User: The target is endodeoxyribonuclease RusA from Caldicellulosiruptor.

Target sequence: MAYFKIEIQTKPVPKARPRLGANGRMYTPKETREFEELIGWTTRSVVRKPIEKPVKVNIDVYSKTRADFDNIAKAILDGLSGVAFIDDRQVVDLRIRKLTPVNCEKIVISIREARSVLKCKTSD

Starting minibinder: NPFEEFIIKVLKSLIEIAKEAKDSEEPEIVFSQEEVEAIREIIRLPKNDSKSEEIRKLAKEIKKFIFQ

Computed backbone of the complex, before any changes:
């Protein structure tokens, strides 16, 4: 089964949307694009071909950033799409966490093929 | 040129990472702050600068070597 883990020692950048930061400044699309390209470069060094099967994705974000965490997750997943896997619809199990950094801000991504077929559960 | 030497060093490191990943069943790779910054500099290279184009050509050749 395919498996890899990468640690990227960088500050996360949220997906570009008009938002006021703590200092009143907005993020630009260029910064988001460059961050997504960084994710792509690091992942491509480890992954020769996108995984075509369903995948489980774990992402640990070590940062004190005040940016909305869902926008950070979206930027990381968009950076992985077309590189680690073909399409985000392949992601059948996703865990993403925001953690306090110890030495440096970093993003730890692990991806593996799903071990079993996951089915839609009945509603609660 | 110290900048070109730094970029070449990082590109060579990426080749070694790719070789290790090929030989590993479960590769686990760390990209340091230094390596990340070098990759950012490659990403940010201006299109119309001849030195930047030379570095981009080198990066493309290295990627081609890794994936063939």
């Amino acid at each position: 089964m395919a498996y890899f883990k990468i640690e990227i020692q960088t500050k996360p950048v949220p997906k570009a949307r008009p938002r006021l930061g703590a200092n009143g400044r907005m993020y630009t699309p260029k910064e988001t694009r460059e961050f997504e390209e960084l994710i792509g470069w690091t992942t491509r060094s480890v992954v020769r071909k996108p995984i075509e099967k369903p995948v489980k994705v774990n992402i640990d974000v070590y940062s004190k950033t005040r940016a909305d965490f869902d926008n950070i997750a979206k930027a990381i997943l968009d950076g992985l799409s077309g590189v680690a896997f073909i399409d985000d619809r392949q992601v059948v199990d996703l865990r993403i966490r925001k953690l306090t950094p110890v030495n440096c801000e970093k993003i730890v991504i692990s991806i593996r093929e799903a071990r079993s077929v996951l089915k839609c559960k009945t509603s609660d | 040129n110290p900048f070109e030497e730094f970029i070449i060093k990082v590109l060579k490191s990426l080749i070694e990472i790719a070789k290790e990943a090929k030989d590993s069943e479960e590769p686990e790779i760390v990209f340091s702050q230094e390596e990340v910054e070098a990759i950012r500099e490659i990403i940010r290279l201006p299109k119309n600068d001849s030195k930047s184009e030379e570095i981009r050509k080198l990066a493309k050749e290295i990627k081609k070597f890794i994936f063939q």

Model: The structures and outcomes discussed here come from a structural model, so they are plausible predictions that no measurement has verified.

User: What does I43R do, in the binder's second helix?

Model: It gives a poorer predicted binder. Ile43 lies against the target's Glu34, Glu37, Leu38 and Trp41. Arginine makes a salt bridge with Glu37 and keeps Trp41, but leaves the others. The charge pair apparently cannot repay the lost nonpolar packing, and the parent sequence stays.

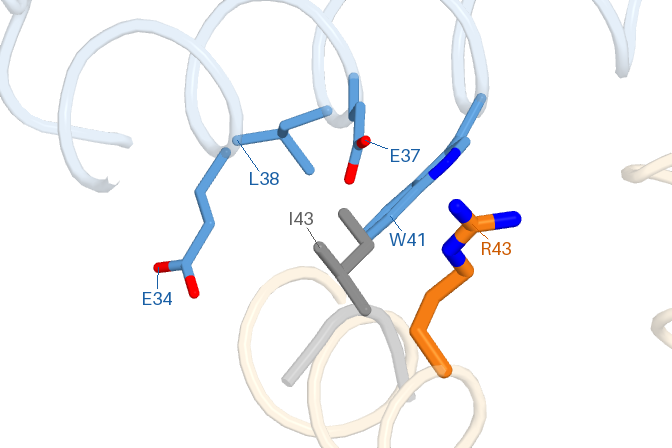
I43R beside target Glu34, Glu37, Leu38 and Trp41, with the old side chain gray, the new one orange and target residues blue. Here and below, any dashes link polar atoms that lie close in one sampled model; the text counts only contacts that most of the models share.

User: And I29M, in the binder's strand?

Model: This mutant is far less likely to bind, by the model. Ile29 forms backbone hydrogen bonds with target Lys5 and Glu7 and touches Val46. With methionine, no reliable bound arrangement emerges, so contacts cannot show why, and the replacement is dropped.

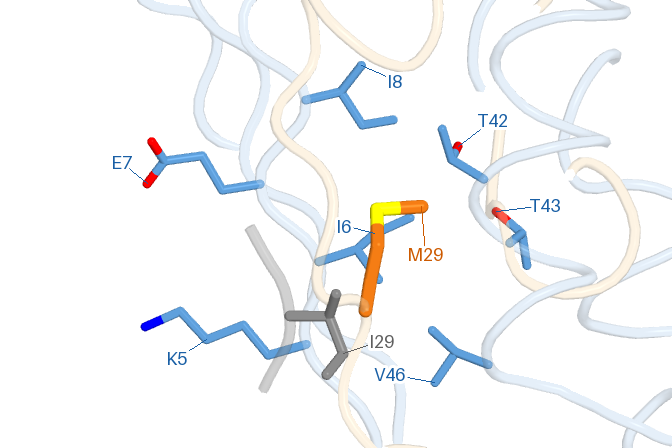
I29M laid onto the parent's pose, near target Lys5, Glu7 and Val46.

User: How does K22F fare in the first helix?

Model: It is about as likely to bind as the parent sequence, by the model. Lys22 rests against target Arg48, and phenylalanine also reaches Val46 and Val47. Binder Pro27 loses Val46, however, perhaps offsetting the gain. Lysine stays.

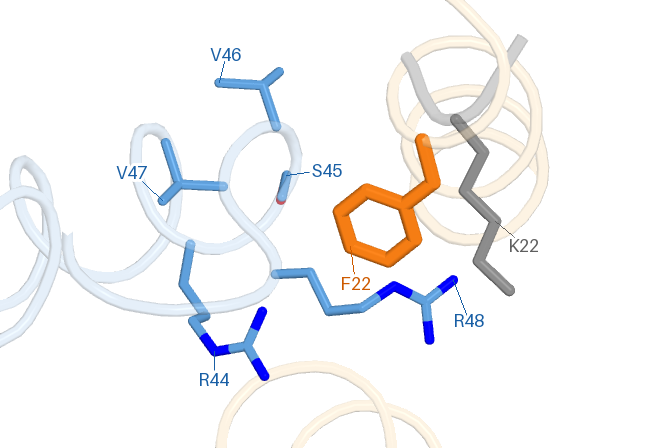
K22F with target Val46, Val47 and Arg48.

User: What about I42L/I43R/I66L?

Model: The combination is a poorer predicted binder and is set aside. Leu42 loses isoleucine's contact with target Trp41, and Arg43 again gives up packing for the Glu37 salt bridge. In the third helix, Leu66 meets target Trp41 and Ser45 but loses a backbone hydrogen bond to Arg48. I43R alone could account for the decline.

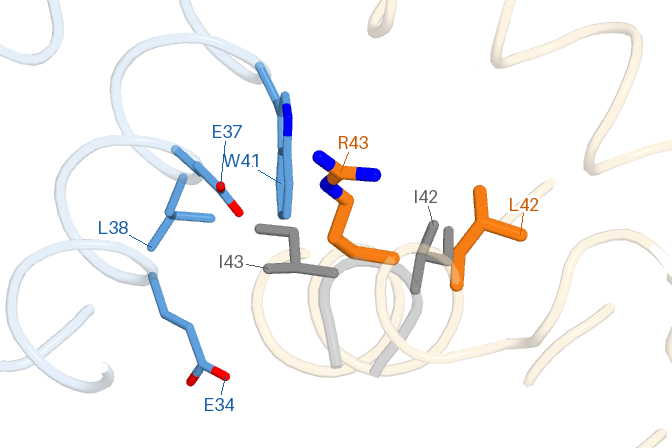
I43R and I42L near target Glu37, Leu38 and Trp41.

User: What happens with L11G/S32A/Q33E?

Model: Binding becomes much less likely, by the model, which cannot place this mutant with confidence. In the parent sequence, which stays, Leu11 grazes target Trp41, Ser32 grazes Gln9, and Gln33 hydrogen-bonds to Gln9 through its backbone. Glycine may destabilize the first helix, but the replacements cannot be judged separately.

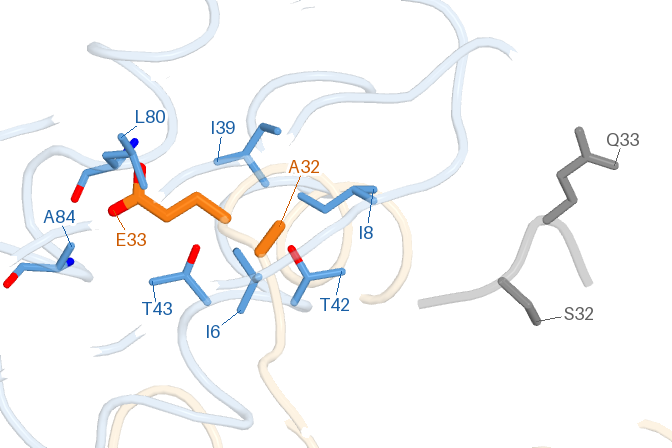
Q33E and S32A laid onto the parent's pose, with target Ile6, Ile8 and Thr42.

User: And A18M/K22R/I29M?

Model: This is a better predicted binder and becomes the parent sequence. Met18 settles against target Ser45, which alanine hardly reached. Arg22 adds a hydrogen bond to the backbone of target Arg44, despite the like charge of nearby Arg48. Met29 keeps the strand's hydrogen bonds but loses Val46. Elsewhere, binder Asp23 gains a salt bridge with target Arg48, and binder Ile62 reaches Trp41. Since I29M did badly alone, its effect seems to depend on the accompanying replacements.

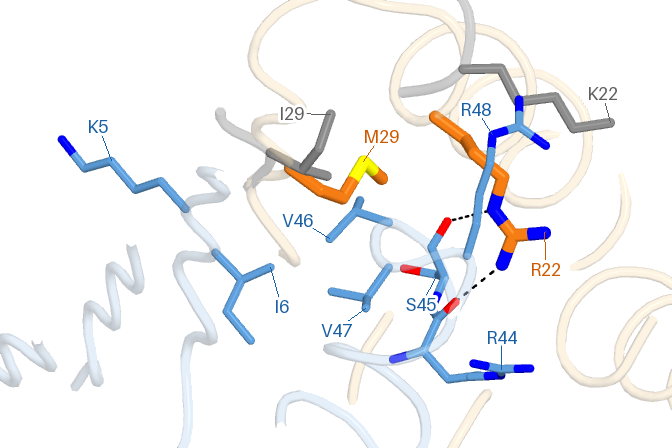
I29M and K22R with target Lys5, Arg44, Val46 and Arg48.

User: What comes of F31Y/V36S/I43Y?

Model: A far poorer predicted binder, which is not kept. Tyr31 hydrogen-bonds to target Ser45 but loses phenylalanine's contacts with Ile6 and Ile8. Ser36 still touches target Leu38, while Tyr43 hydrogen-bonds to Glu37 and leaves Leu38 and Trp41. Together they probably make a greasy contact surface too polar.

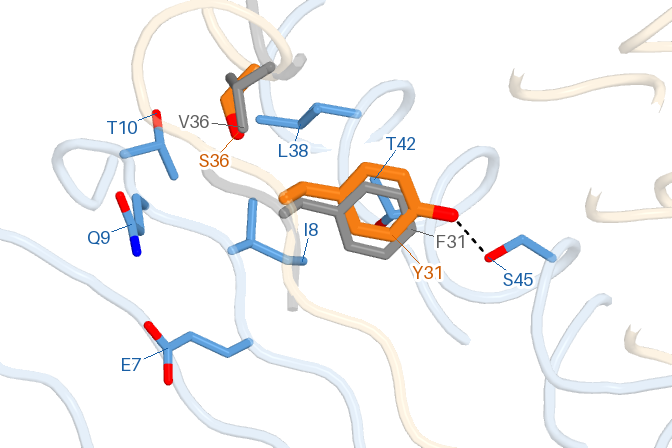
F31Y and V36S near target Ile8, Leu38, Thr42 and Ser45.

User: How about E28P/F31L/I42A?

Model: By the model, this mutant is much less likely to bind, and it is discarded. No dependable complex is predicted. Binder Glu28 had touched target Lys5, Phe31 had met Ile6, Ile8 and Thr42, and Ile42 had met Trp41. Proline may distort the strand, and the smaller side chains may leave gaps.

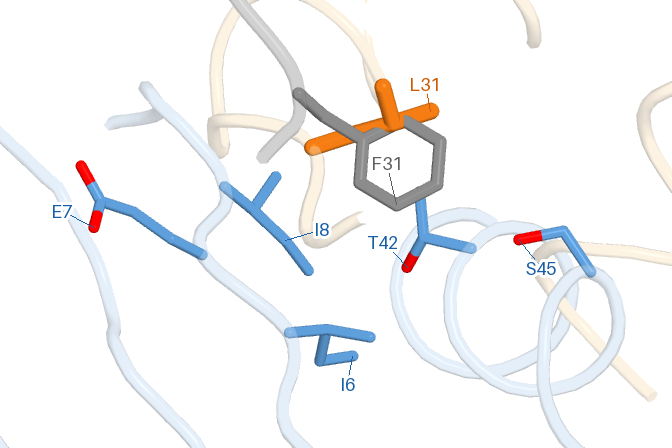
F31L laid onto the parent's pose, among target Ile6, Ile8 and Thr42.

User: What does I43R do in the current parent sequence?

Model: It makes binding less likely, by the model. Arginine pairs with target Glu37 but loses both Leu38 and Trp41, and binder Ile39 also leaves Leu38. Isoleucine stays, seemingly the better cover for this patch.

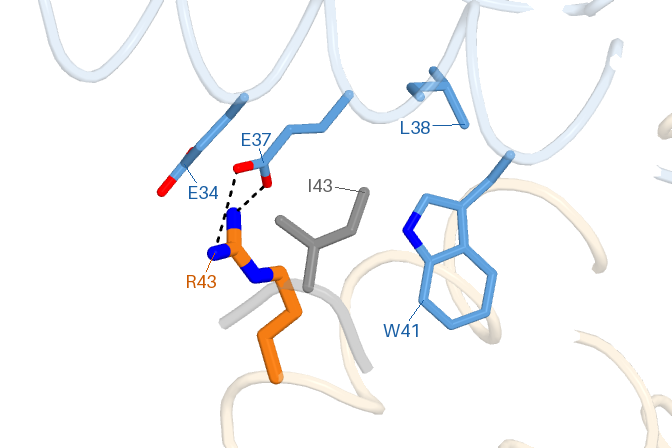
I43R beside target Glu37, Leu38 and Trp41.

User: And E26Q, in the loop before the binder's strand?

Model: The mutant is neither a better nor a poorer predicted binder. Glutamine touches target Tyr3 just as glutamate does, suggesting that the charge matters little. Glu26 is retained.

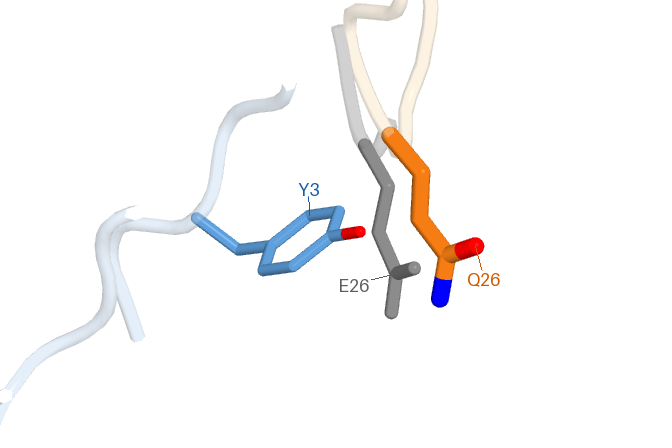
E26Q next to target Tyr3.

User: What is the result of Q33K/A59L/I66L?

Model: It is less likely to bind, by the model, so the parent sequence stands. Lys33 keeps the backbone hydrogen bond to target Gln9, and Leu59 only brushes Trp41. Leu66 still meets target Trp41 and Arg44 but loses its backbone hydrogen bond to the latter. The salt bridge from binder Asp23 also disappears. No single replacement can be blamed.

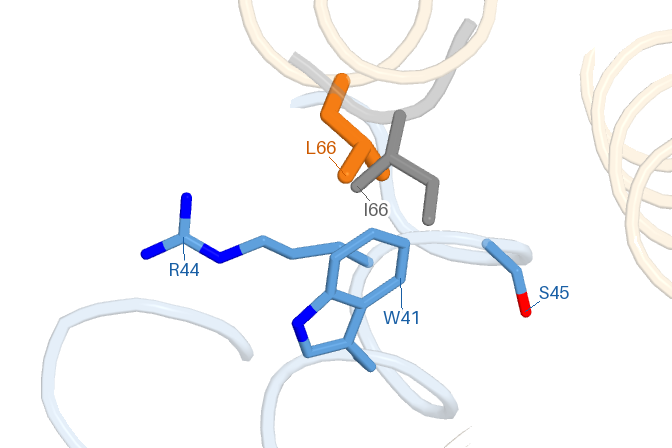
I66L with target Trp41, Arg44 and Ser45.

User: What about M18Q?

Model: The result is a much poorer predicted binder. Glutamine touches target Ser45 as methionine does, so the contacts don't explain it. A polar amide may be costly to bury here. Met18 stays.

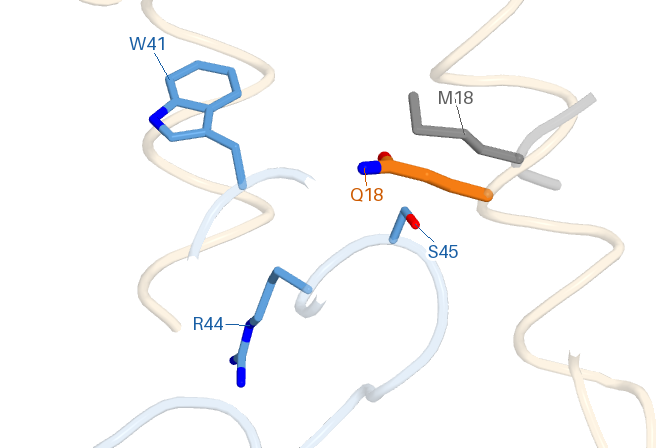
M18Q near target Trp41, Arg44 and Ser45.

User: And R22K, restoring the starting residue?

Model: That lowers the likelihood of binding, by the model. Lysine still lies against target Arg48 but lacks the hydrogen bond to the backbone of target Arg44. The charge is the same, so the reach and hydrogen bonding of arginine probably matter, and it stays.

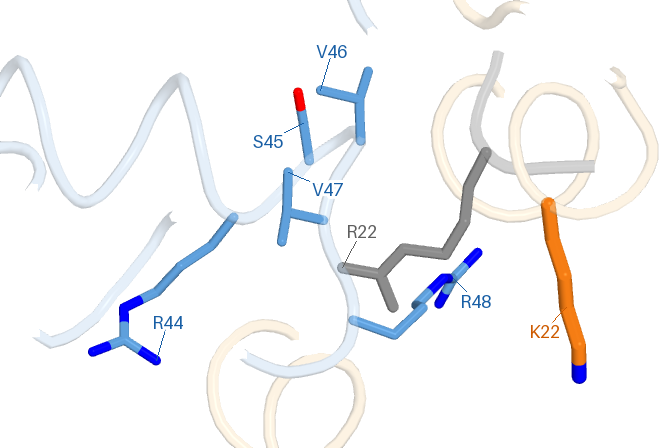
R22K with target Arg44 and Arg48.

User: How does D23W do, one position along?

Model: It is a poorer predicted binder and is not adopted. Asp23 forms a salt bridge with target Arg48, whereas tryptophan finds no lasting contact. Binder Arg22 loses its hydrogen bond too, so the aspartate may help hold this end of the helix in place.

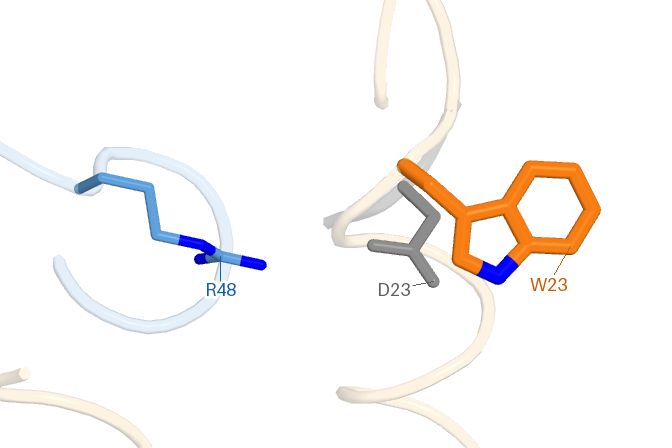
D23W beside target Arg48.

User: What does Q33K do alone?

Model: By the model, binding is about equally likely. Lysine rests against target Gln9 in place of the backbone hydrogen bond. The position seems tolerant, and Gln33 is kept.

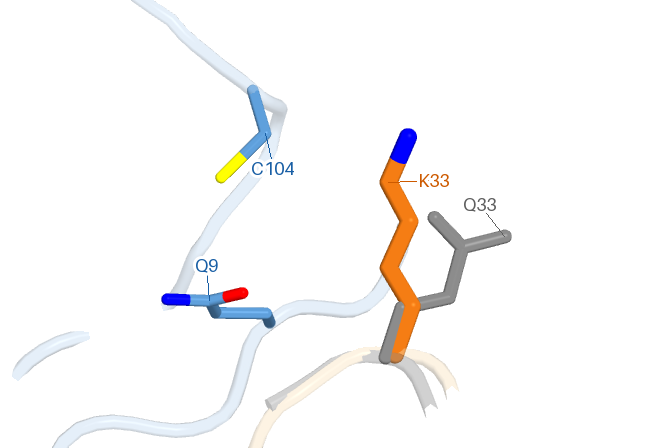
Q33K near target Gln9 and Cys104.

User: And E28A/I43V/K63Q?

Model: These make a far poorer predicted binder, leaving the parent sequence unchanged. Ala28 scarcely reaches target Lys5, and Gln63 keeps lysine's contact with Trp41. Val43 touches target Glu34 and Glu37 but misses Leu38 and Trp41. That echoes the other losses at position 43, though valine is not isolated here.

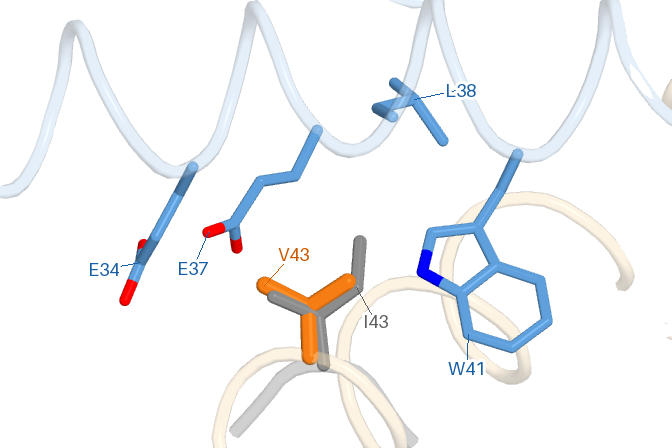
I43V with target Glu34, Glu37, Leu38 and Trp41.

User: What does I66L do alone?

Model: The mutant is more likely to bind, by the model, and becomes the parent sequence. Leucine keeps the contacts with target Trp41 and Arg44, including the backbone hydrogen bond, and adds Ser45. Its branch sits farther from the backbone, which may fit better. The decline with Q33K/A59L/I66L therefore probably reflects A59L or the combination.

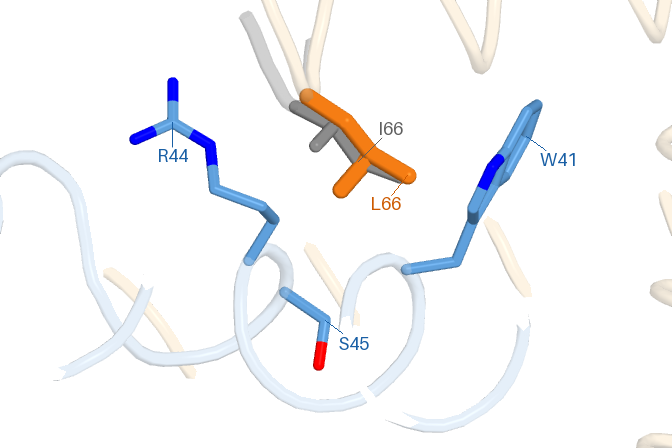
I66L against target Trp41, Arg44 and Ser45.

User: How about I39L, in the second helix?

Model: It yields a better predicted binder and is carried forward. Ile39 touches target Leu38 and Trp41, whereas leucine touches only Leu38, so contacts don't account for the gain. Leucine's stronger preference for helices may contribute.

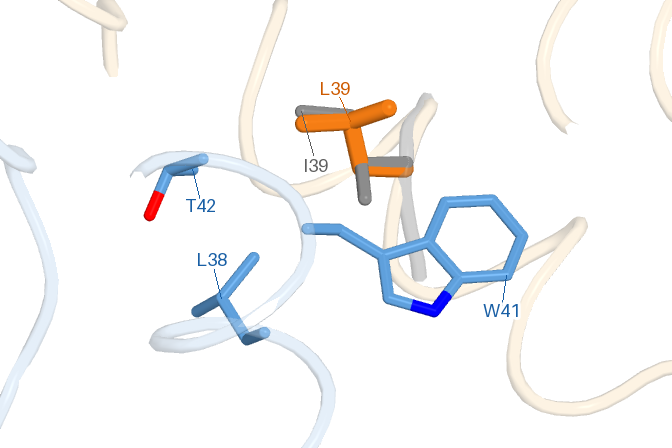
I39L near target Leu38, Trp41 and Thr42.

User: And I43R with those leucines in place?

Model: It is far less likely to bind, by the model, and is rejected. Arginine pairs with target Glu37 and retains Trp41 but loses Glu34 and Leu38. Binder Leu39, Arg40 and Ile42 also lose their respective contacts with target Leu38, Thr10 and Trp41, suggesting that the disturbance spreads along the helix.

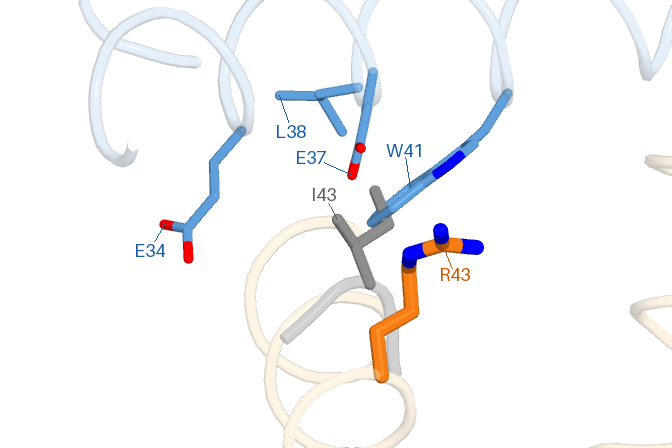
I43R among target Glu34, Glu37, Leu38 and Trp41.

User: Which design is best overall?

Model: The one carrying A18M/K22R/I29M/I39L/I66L. It is a far better predicted binder than the starting design, and its modelled interface is confident.

Final sequence: NPFEEFIIKVLKSLIEIMKEARDSEEPEMVFSQEEVEALREIIRLPKNDSKSEEIRKLAKEIKKFLFQ

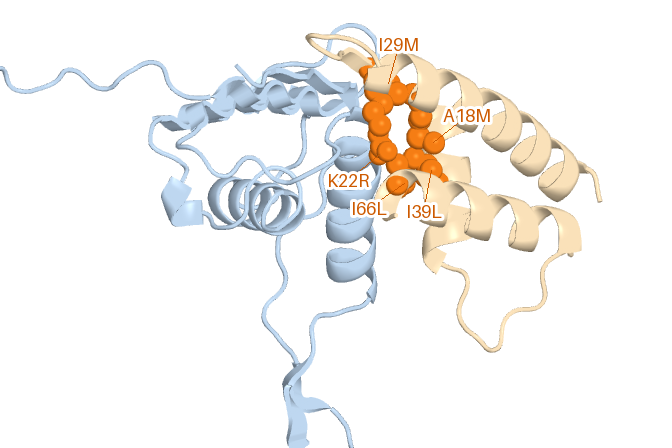
The final complex, with the target pale blue, the binder pale orange and side chains that differ from the start as orange spheres.

User: What does this target want from a binder?

Model: The predictions favor pairing with the target's strand while covering the neighboring helix. Binder Pro27, Met29 and Phe31 supply backbone hydrogen bonds to target Lys5, Glu7 and Gln9, with the Phe31 ring against Thr42. Met29 is supported only alongside Met18 and Arg22.

Along the target's helix, they favor mostly nonpolar side chains: binder Val36 and Leu39 at Leu38, Ile42 and Ile62 at Trp41, Ile43 across both, and Met18 and Leu66 at Ser45. At the edge, they favor arginine at binder position 22, bonding to the backbone of target Arg44, and aspartate over tryptophan at 23. Positions 26 and 33 tolerate the polar replacements tried alone.

The predictions argue against glutamine at binder position 18 and against trading the packing of Ile43 for a salt bridge or hydrogen bond. Glycine in the first helix, proline in the strand and replacements of Phe31 also look risky, although each appears only in combination.